The target was a hemoglobin from Alphaproteobacteria, possibly one domain of a larger protein. Its site combined a glycine- and arginine-rich loop, a short strand and neighboring helices bearing hydrophobic side chains.

Target sequence: MTSILDQIGGEEALRRLVNRFYDLVETDPRGRQILHLHFRGHGLSHVREEQFNFLSGFLGGRRYYLEKHGNMDVKTMHAHIPIRAGDADDWLALMDQAILDCGLSGPHVDRMRATFTRVAHVLVNDLPASGIPA

Starting nanobody: QVQLVESGGGLVQAGGSLRLSCAASGFTFSIYDMAWFRRAPGKEREFVAAIRARGGSTFYTDSVKGRFTISRDHAKNTVSLQMNSLRPEDTAVYYCAAAVDDPDEGRSREYWGQGTRVTVSA

Folding the sequences together gives this model.
């Protein structure tokens, strides 16, 4: 019945989490590669919006990403970007810190972490390292 | 074999009403989110309305709020769009869509119907 999104406090809470996550990405050394992978000339404001839109749907809320783009195949969307296991680990570590910073805890948050872990590891691929930003 | 079949389209005058229906088969209807999209002549496809499988939450694009109502019938495996106070700018081909998350594959799976035409005349 109640979605994970509702249980963490709805879209407002998710917005805070996403913003805190990207604040950490911008300032933590583990965020350097994440910034590199996300940079395509759009800036971090765009990335924050896209991440919010995507996570809202995955956490049981409104599927803003599907509404805008017509699909939600994150593996295909990342198929051209080299993603290593260490990149997934860094993403998850910074997201865990953002969760803590936002004061989120409980069984619903544990389920949210499990979802993030599954998706992050699905995105790891065998592509050669890219030396050239898009 | 997944099938989504829209019906209920037609010609209606501005201010009128129309009810679209989408019959779903070939999948477990109860776990799929259902939605309506539309494509007006010469325009890109745009979102209209959605209803989540769990909890039944509904969502609408701003231009149709208060005029359109999405609903689903789990016994009949159908999703409907009641369209009231129709305007000429609602003229479009309306598509039924179904989506379900597959987090183990890092994606959602989406299926689309072939569409039903709605024409709203002045």
């Amino acid at each position: 019945m109640t979605s994970i999104l509702d249980q963490i406090g709805g879209e407002e809470a998710l917005r805070r989490l996403v913003n805190r996550f990207y604040d950490l990405v911008e300032t933590d050394p583990r965020g350097r590669q994440i910034l590199h992978l996300h940079f395509r000339g759009h800036g971090l404001s765009h990335v924050r919006e896209e991440q919010f839109n995507f996570l809202s749907g995955f956490l049981g809320g409104r599927r803003y990403y599907l509404e805008k783009h017509g699909n939600m195949d994150v593996k295909t969307m990342h198929a051209h970007i080299p993603i290593r296991a260490g990149d997934a680990d860094d993403w998850l570590a910074l997201m865990d810190q953002a969760i803590l910073d936002c004061g989120l805890s409980g069984p619903h948050v544990d389920r949210m972490r499990a979802t993030f872990t599954r998706v992050a590891h699905v995105l790891v691929n065998d592509l050669p390292a890219s030396g050239i930003p898009a | 074999q997944v099938q989504l079949v829209e019906s209920g389209g037609g010609l209606v005058q501005a201010g009128g009403s129309l009810r679209l229906s989408c019959a779903a088969s070939g999948f477990t209807f109860s776990i799929y989110d259902m939605a309506w999209f539309r494509r007006a002549p010469g325009k890109e496809r745009e979102f209209v309305a959605a209803i989540r499988a769990r909890g039944g939450s509904t969502f609408y694009t701003d231009s149709v709020k208060g005029r359109f109502t999405i609903s689903r019938d789990h016994a009949k495996n159908t999703v409907s769009l009641q369209m009231n106070s129709l305007r000429p700018e609602d003229t479009a081909v309306y598509y039924c869509a179904a989506a379900v998350d597959d987090p183990d594959e890092g994606r959602s799976r989406e299926y689309w119907g072939q569409g039903t035409r709605v024409t709203v005349s002045a």

Every structure and binding effect described here was computed, not measured. Residues are numbered sequentially along each chain, not by an antibody scheme, and all edits were to the binder.

Initially, binder D33 in CDR1 and D101 in CDR3 formed salt bridges with target R63, while R52 in CDR2 hydrogen-bonded to the target backbone nearby. Binder G106 and S108 paired backbone to backbone with target V74 and M72.

The first design combined R54->K and G106->L, and the model found it more likely to bind. Neither residue at binder position 54 made a steady contact. Leucine kept glycine's backbone bond and added packing against target F58, V74, V119, V122 and L123. Covering that hydrophobic patch probably explained the gain, although the edits were not separated. This became the working design.

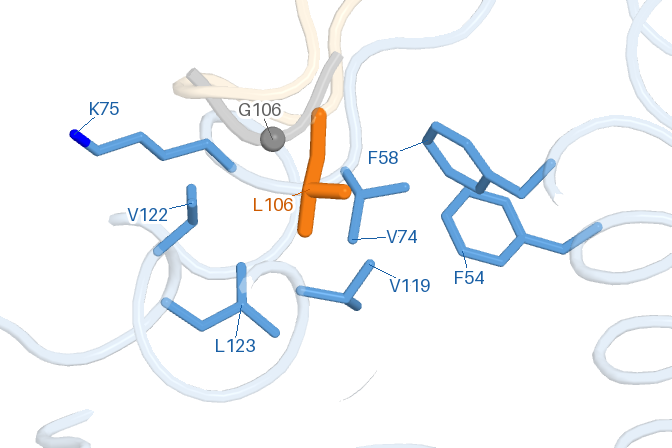
G106->L near target F58, V74, V119, V122 and L123, with the old residue gray, the new orange and the target blue. Each close-up shows one of several predicted models, with close polar atoms joined by dashes; the description keeps to bonds found in a majority of the models.

D33->E alone made predicted binding far less likely. Aspartate had paired with target R63, and glutamate offered the same charge on a longer arm. The model could not place this binder reliably, so no new contacts explained the drop.

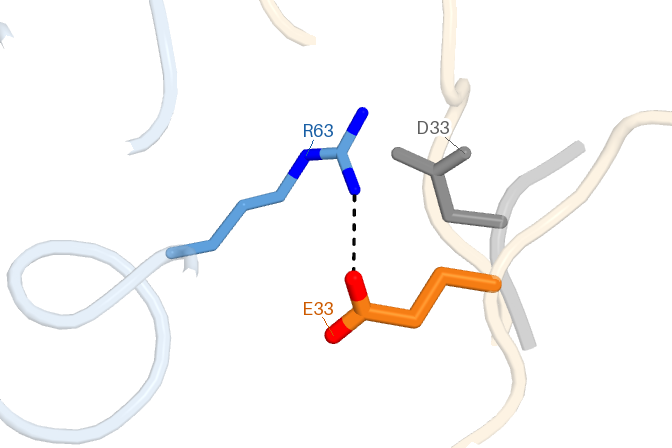
D33->E beside target R63.

With D101->V, the nanobody was less likely to bind, by the model. Valine gave up the salt bridge to target R63 and leaned on target F58. The pose shifted, and binder R52 lost its hydrogen bond to target G57. Nonpolar packing apparently could not replace the charge pair.

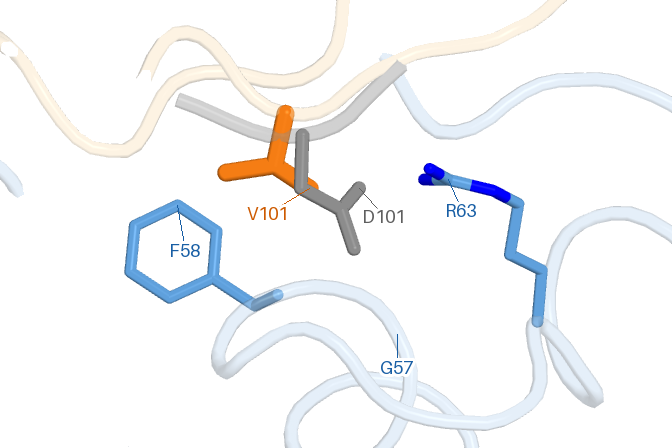
D101->V near target G57, F58 and R63, with the old binder laid onto the new pose.

V100->S, D101->L and E110->A together left binding far less likely in the model. The backbone of binder S100 hydrogen-bonded to target R63, but L101 lost the salt bridge and found no steady partner. Alanine surrendered packing on target N71 and only grazed target G70. Removing both acids plausibly outweighed the new bond.

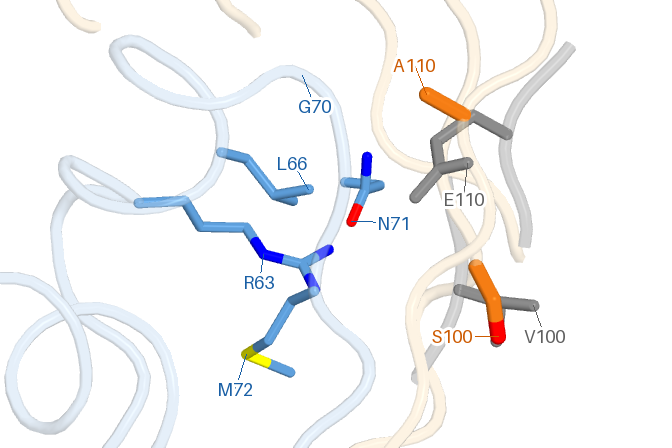
E110->A and V100->S with target R63, L66, G70 and N71.

The model judged D33->E with R52->K less likely to bind. Glutamate kept the salt bridge to target R63. Lysine, with fewer hydrogen-bond donors than arginine, held the backbone of target G61 but released target G57 and G60, perhaps loosening the grip on the loop.

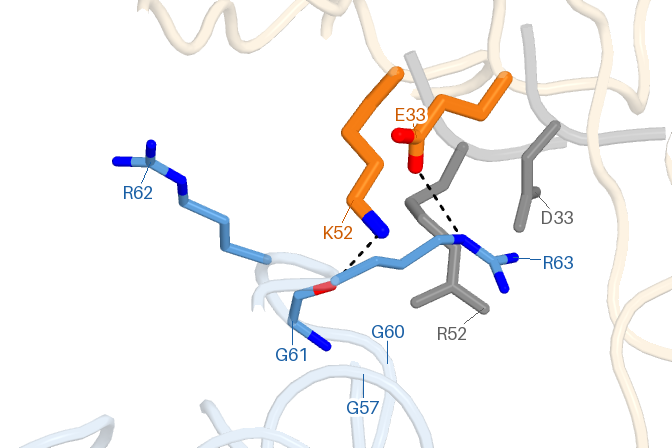
R52->K and D33->E against target G57, G60, G61 and R63.

Pairing R52->K with A99->V also lowered the computed likelihood of binding. In CDR3, valine packed against target R63 and L66, where alanine had only brushed the latter. However, lysine again let go of target G57 and G60, and binder L106 lost its backbone bond to target V74.

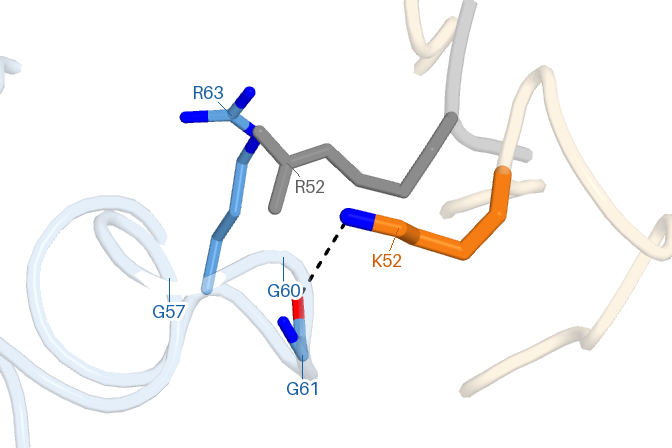
R52->K beside target G57, G60, G61 and R63.

D101->Q gave a design far less likely to bind, according to the model. Like valine, neutral glutamine rested on target F58 instead of pairing with target R63, and the pose moved. This suggested that the position needed a negative charge, and that polarity alone was insufficient.

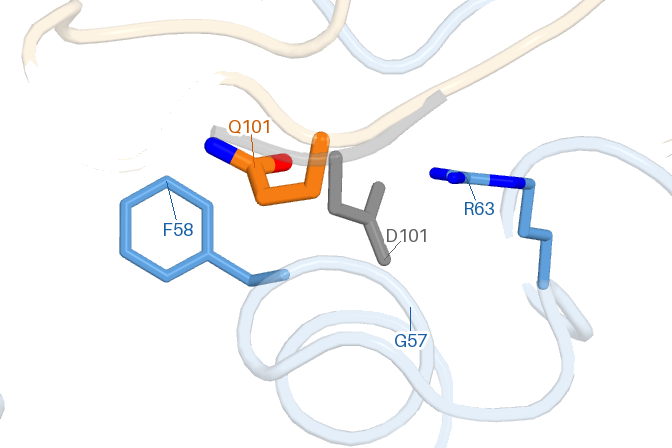
D101->Q near target G57, F58 and R63, with the old binder superposed on the new pose.

After F59->W and E105->F, binding was predicted to be less likely. Tryptophan covered target G61 and R62, as phenylalanine had. Binder F105 traded glancing contacts with target D73 and K75 for packing on target F58, while binder L106 lost target L123. The added ring may have disturbed its neighbor's fit.

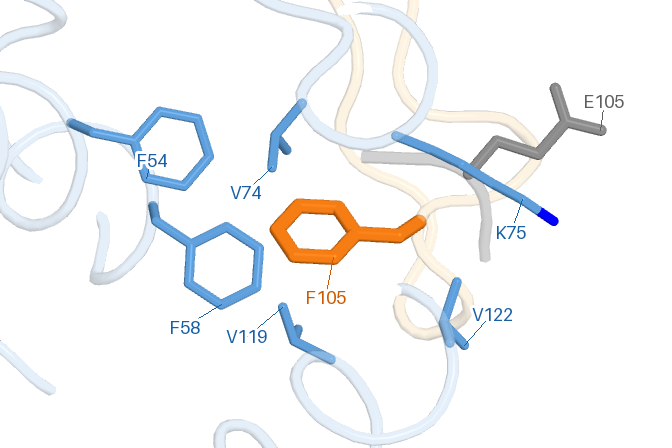
E105->F among target F58, V74, K75 and V119.

G55->M, D101->Q and L106->W made the modelled nanobody far less likely to bind. Methionine, like glycine, scarcely reached target M1. Bulky tryptophan packed on target K75, V119 and V122 but lost leucine's backbone bond to target V74. Glutamine again forfeited the bridge to target R63 and had been costly alone, so tryptophan's share remained unclear.

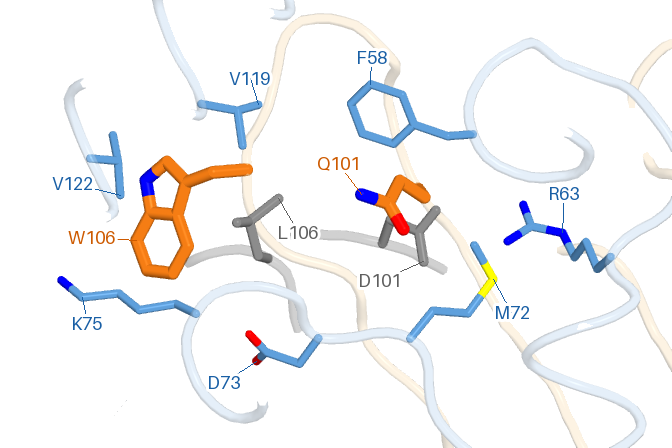
L106->W and D101->Q with target F58, R63, K75, V119 and V122.

Combining D33->E, R52->K and A99->V made binding more likely, by the model. Binder E33 paired with target R63, K52 bonded to and packed on target G61, and V99 lay against target R63 and L66. Binder E105 and R107 also gained salt bridges to target K75 and D73. Each edit had appeared in a poorer design, so their value seemingly depended on fitting together around the target arginine. All three entered the working design.

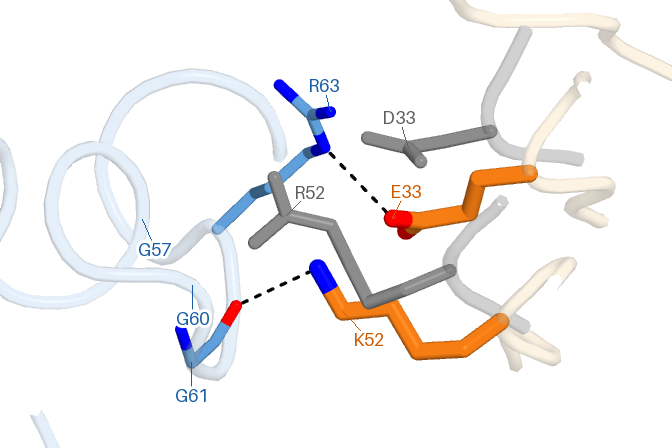
R52->K and D33->E around target G57, G60, G61 and R63.

E110->Y raised the predicted likelihood of binding. Glutamate had packed on target L66 and N71, whereas tyrosine lay on target L66 and G70. A leucine beside a glycine probably offered a better seat for a flat ring than for a charge. Binder F47 and F59 also regained contact with target R62 and G61, respectively. The working design kept the tyrosine.

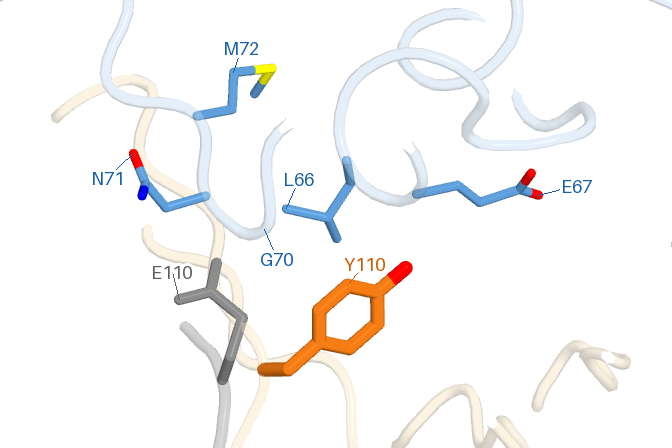
E110->Y beside target L66, G70 and N71.

With F59->E, D101->E and D104->W, the model considered binding far less likely. Binder E59 retained target R62 but lost target G61, E101 preserved the bridge to target R63, and W104 merely skimmed target K75 where aspartate had lacked a steady partner. These modest changes did not fully explain so large a fall.

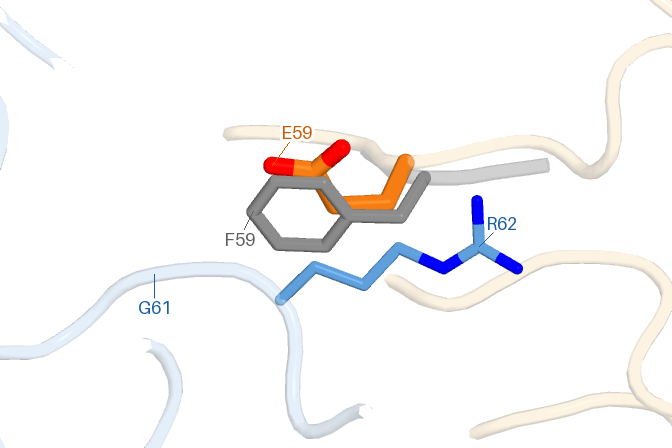
F59->E next to target G61 and R62.

K52->N, K54->G and Y110->N produced a design computed to be much less likely to bind. Binder N52 lost the hydrogen bond to target G61, and G54 lost the packing that lysine had by then acquired on target M1. Binder N110 reached target L66 but no longer target G70. The shorter side chains seemingly left too much uncovered.

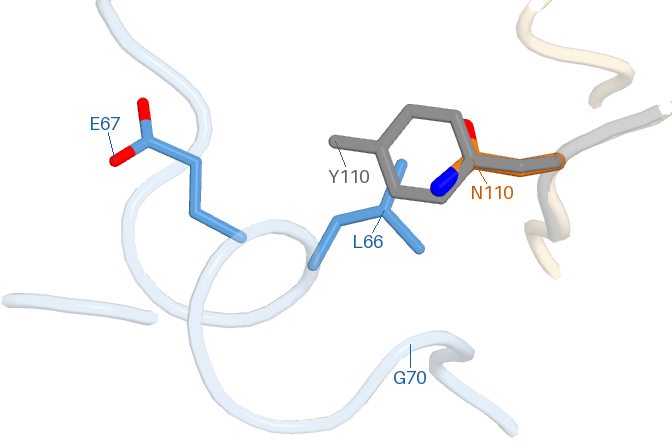
Y110->N near target L66, E67 and G70.

Binding became far less likely in the model after K52->D and V99->D. Lysine had held target G61, and valine had packed on target R63 and L66, but no reliable pose emerged for their replacements. Crowding more acids near binder E33 and D101 may have been unfavorable, even beside an arginine.

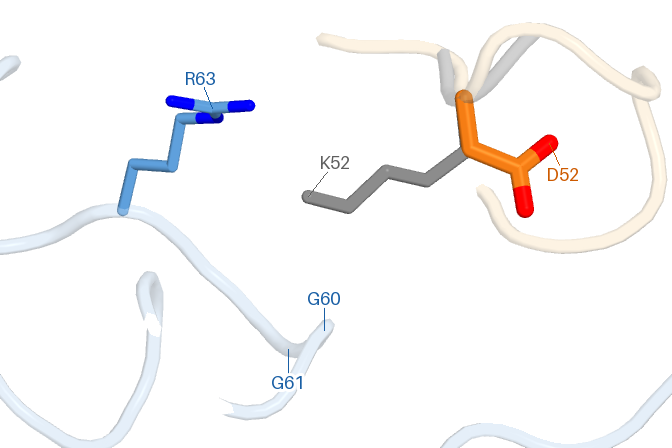
K52->D near target G60, G61 and R63, with the variant laid onto the earlier design's pose.

The design carrying R107->H, R109->W and Y110->F was much less likely to bind, by the model. Histidine still touched target D73 but lacked arginine's salt bridge, and binder E105 lost its bridge to target K75. Tryptophan turned a light touch on target N71 into packing, and phenylalanine kept tyrosine's partners. The missing charge pairs were a plausible cause.

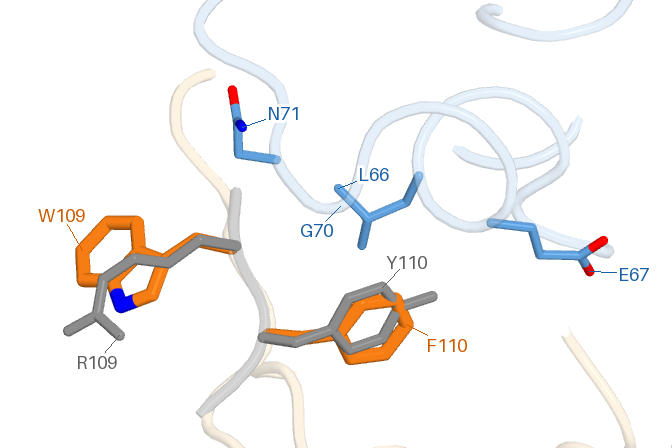
Y110->F and R109->W with target L66, G70 and N71.

K52->T, P103->G and Y110->F made predicted binding less likely. Threonine lost the hydrogen bond to target G61, glycine lost proline's backbone bond to target R118, and phenylalanine kept target L66 but not target G70. Glycine may also have made CDR3 floppier, though no edit was isolated.

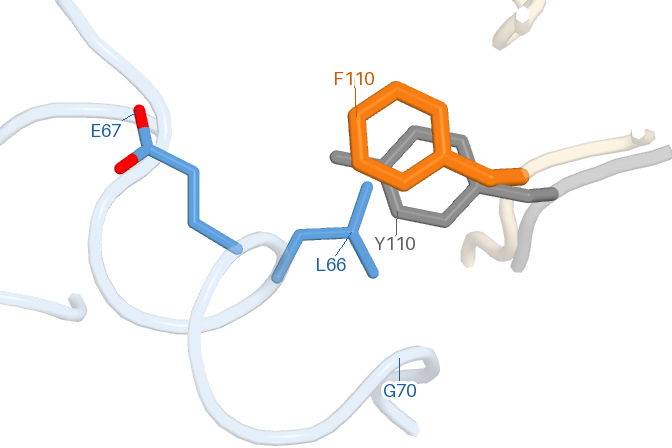
Y110->F against target L66, E67 and G70.

The best design overall carried D33->E, R52->K, R54->K, A99->V, G106->L and E110->Y. The model found it far more likely to bind than the starting nanobody and was confident of its interface.

Final sequence: QVQLVESGGGLVQAGGSLRLSCAASGFTFSIYEMAWFRRAPGKEREFVAAIKAKGGSTFYTDSVKGRFTISRDHAKNTVSLQMNSLRPEDTAVYYCAAVVDDPDELRSRYYWGQGTRVTVSA

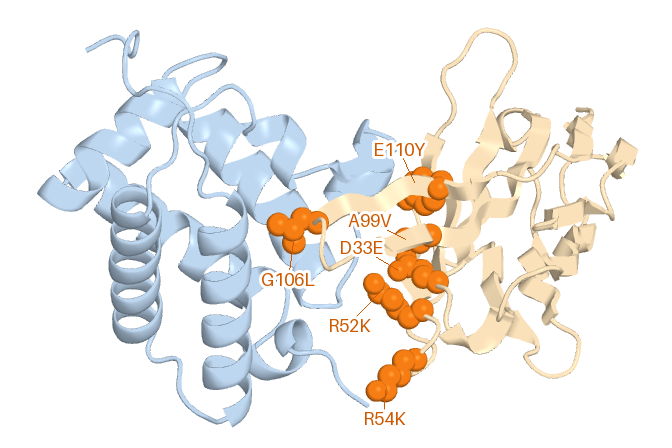
The whole final complex, with the target pale blue, the binder pale orange and side chains differing from the start as orange spheres.

The predictions favored a binder that surrounded target R63 with acids at positions 33 and 101, and offered the backbone of target G61 a long, basic hydrogen-bond donor at 52. Binder E33, K52 and V99 were favored as a set. In CDR3, the preferred residues were leucine at 106 for target V74, V119 and V122, and tyrosine at 110 for target L66 and G70. These were supported by backbone pairing at binder 106 and 108 and by salt bridges from binder E105 and R107. The clearest things to avoid were a neutral residue at binder 101 and lengthening binder D33 alone. Short side chains at binder 52, an acid at 99 and loss of arginine at 107 also looked unfavorable, though only tested alongside other edits.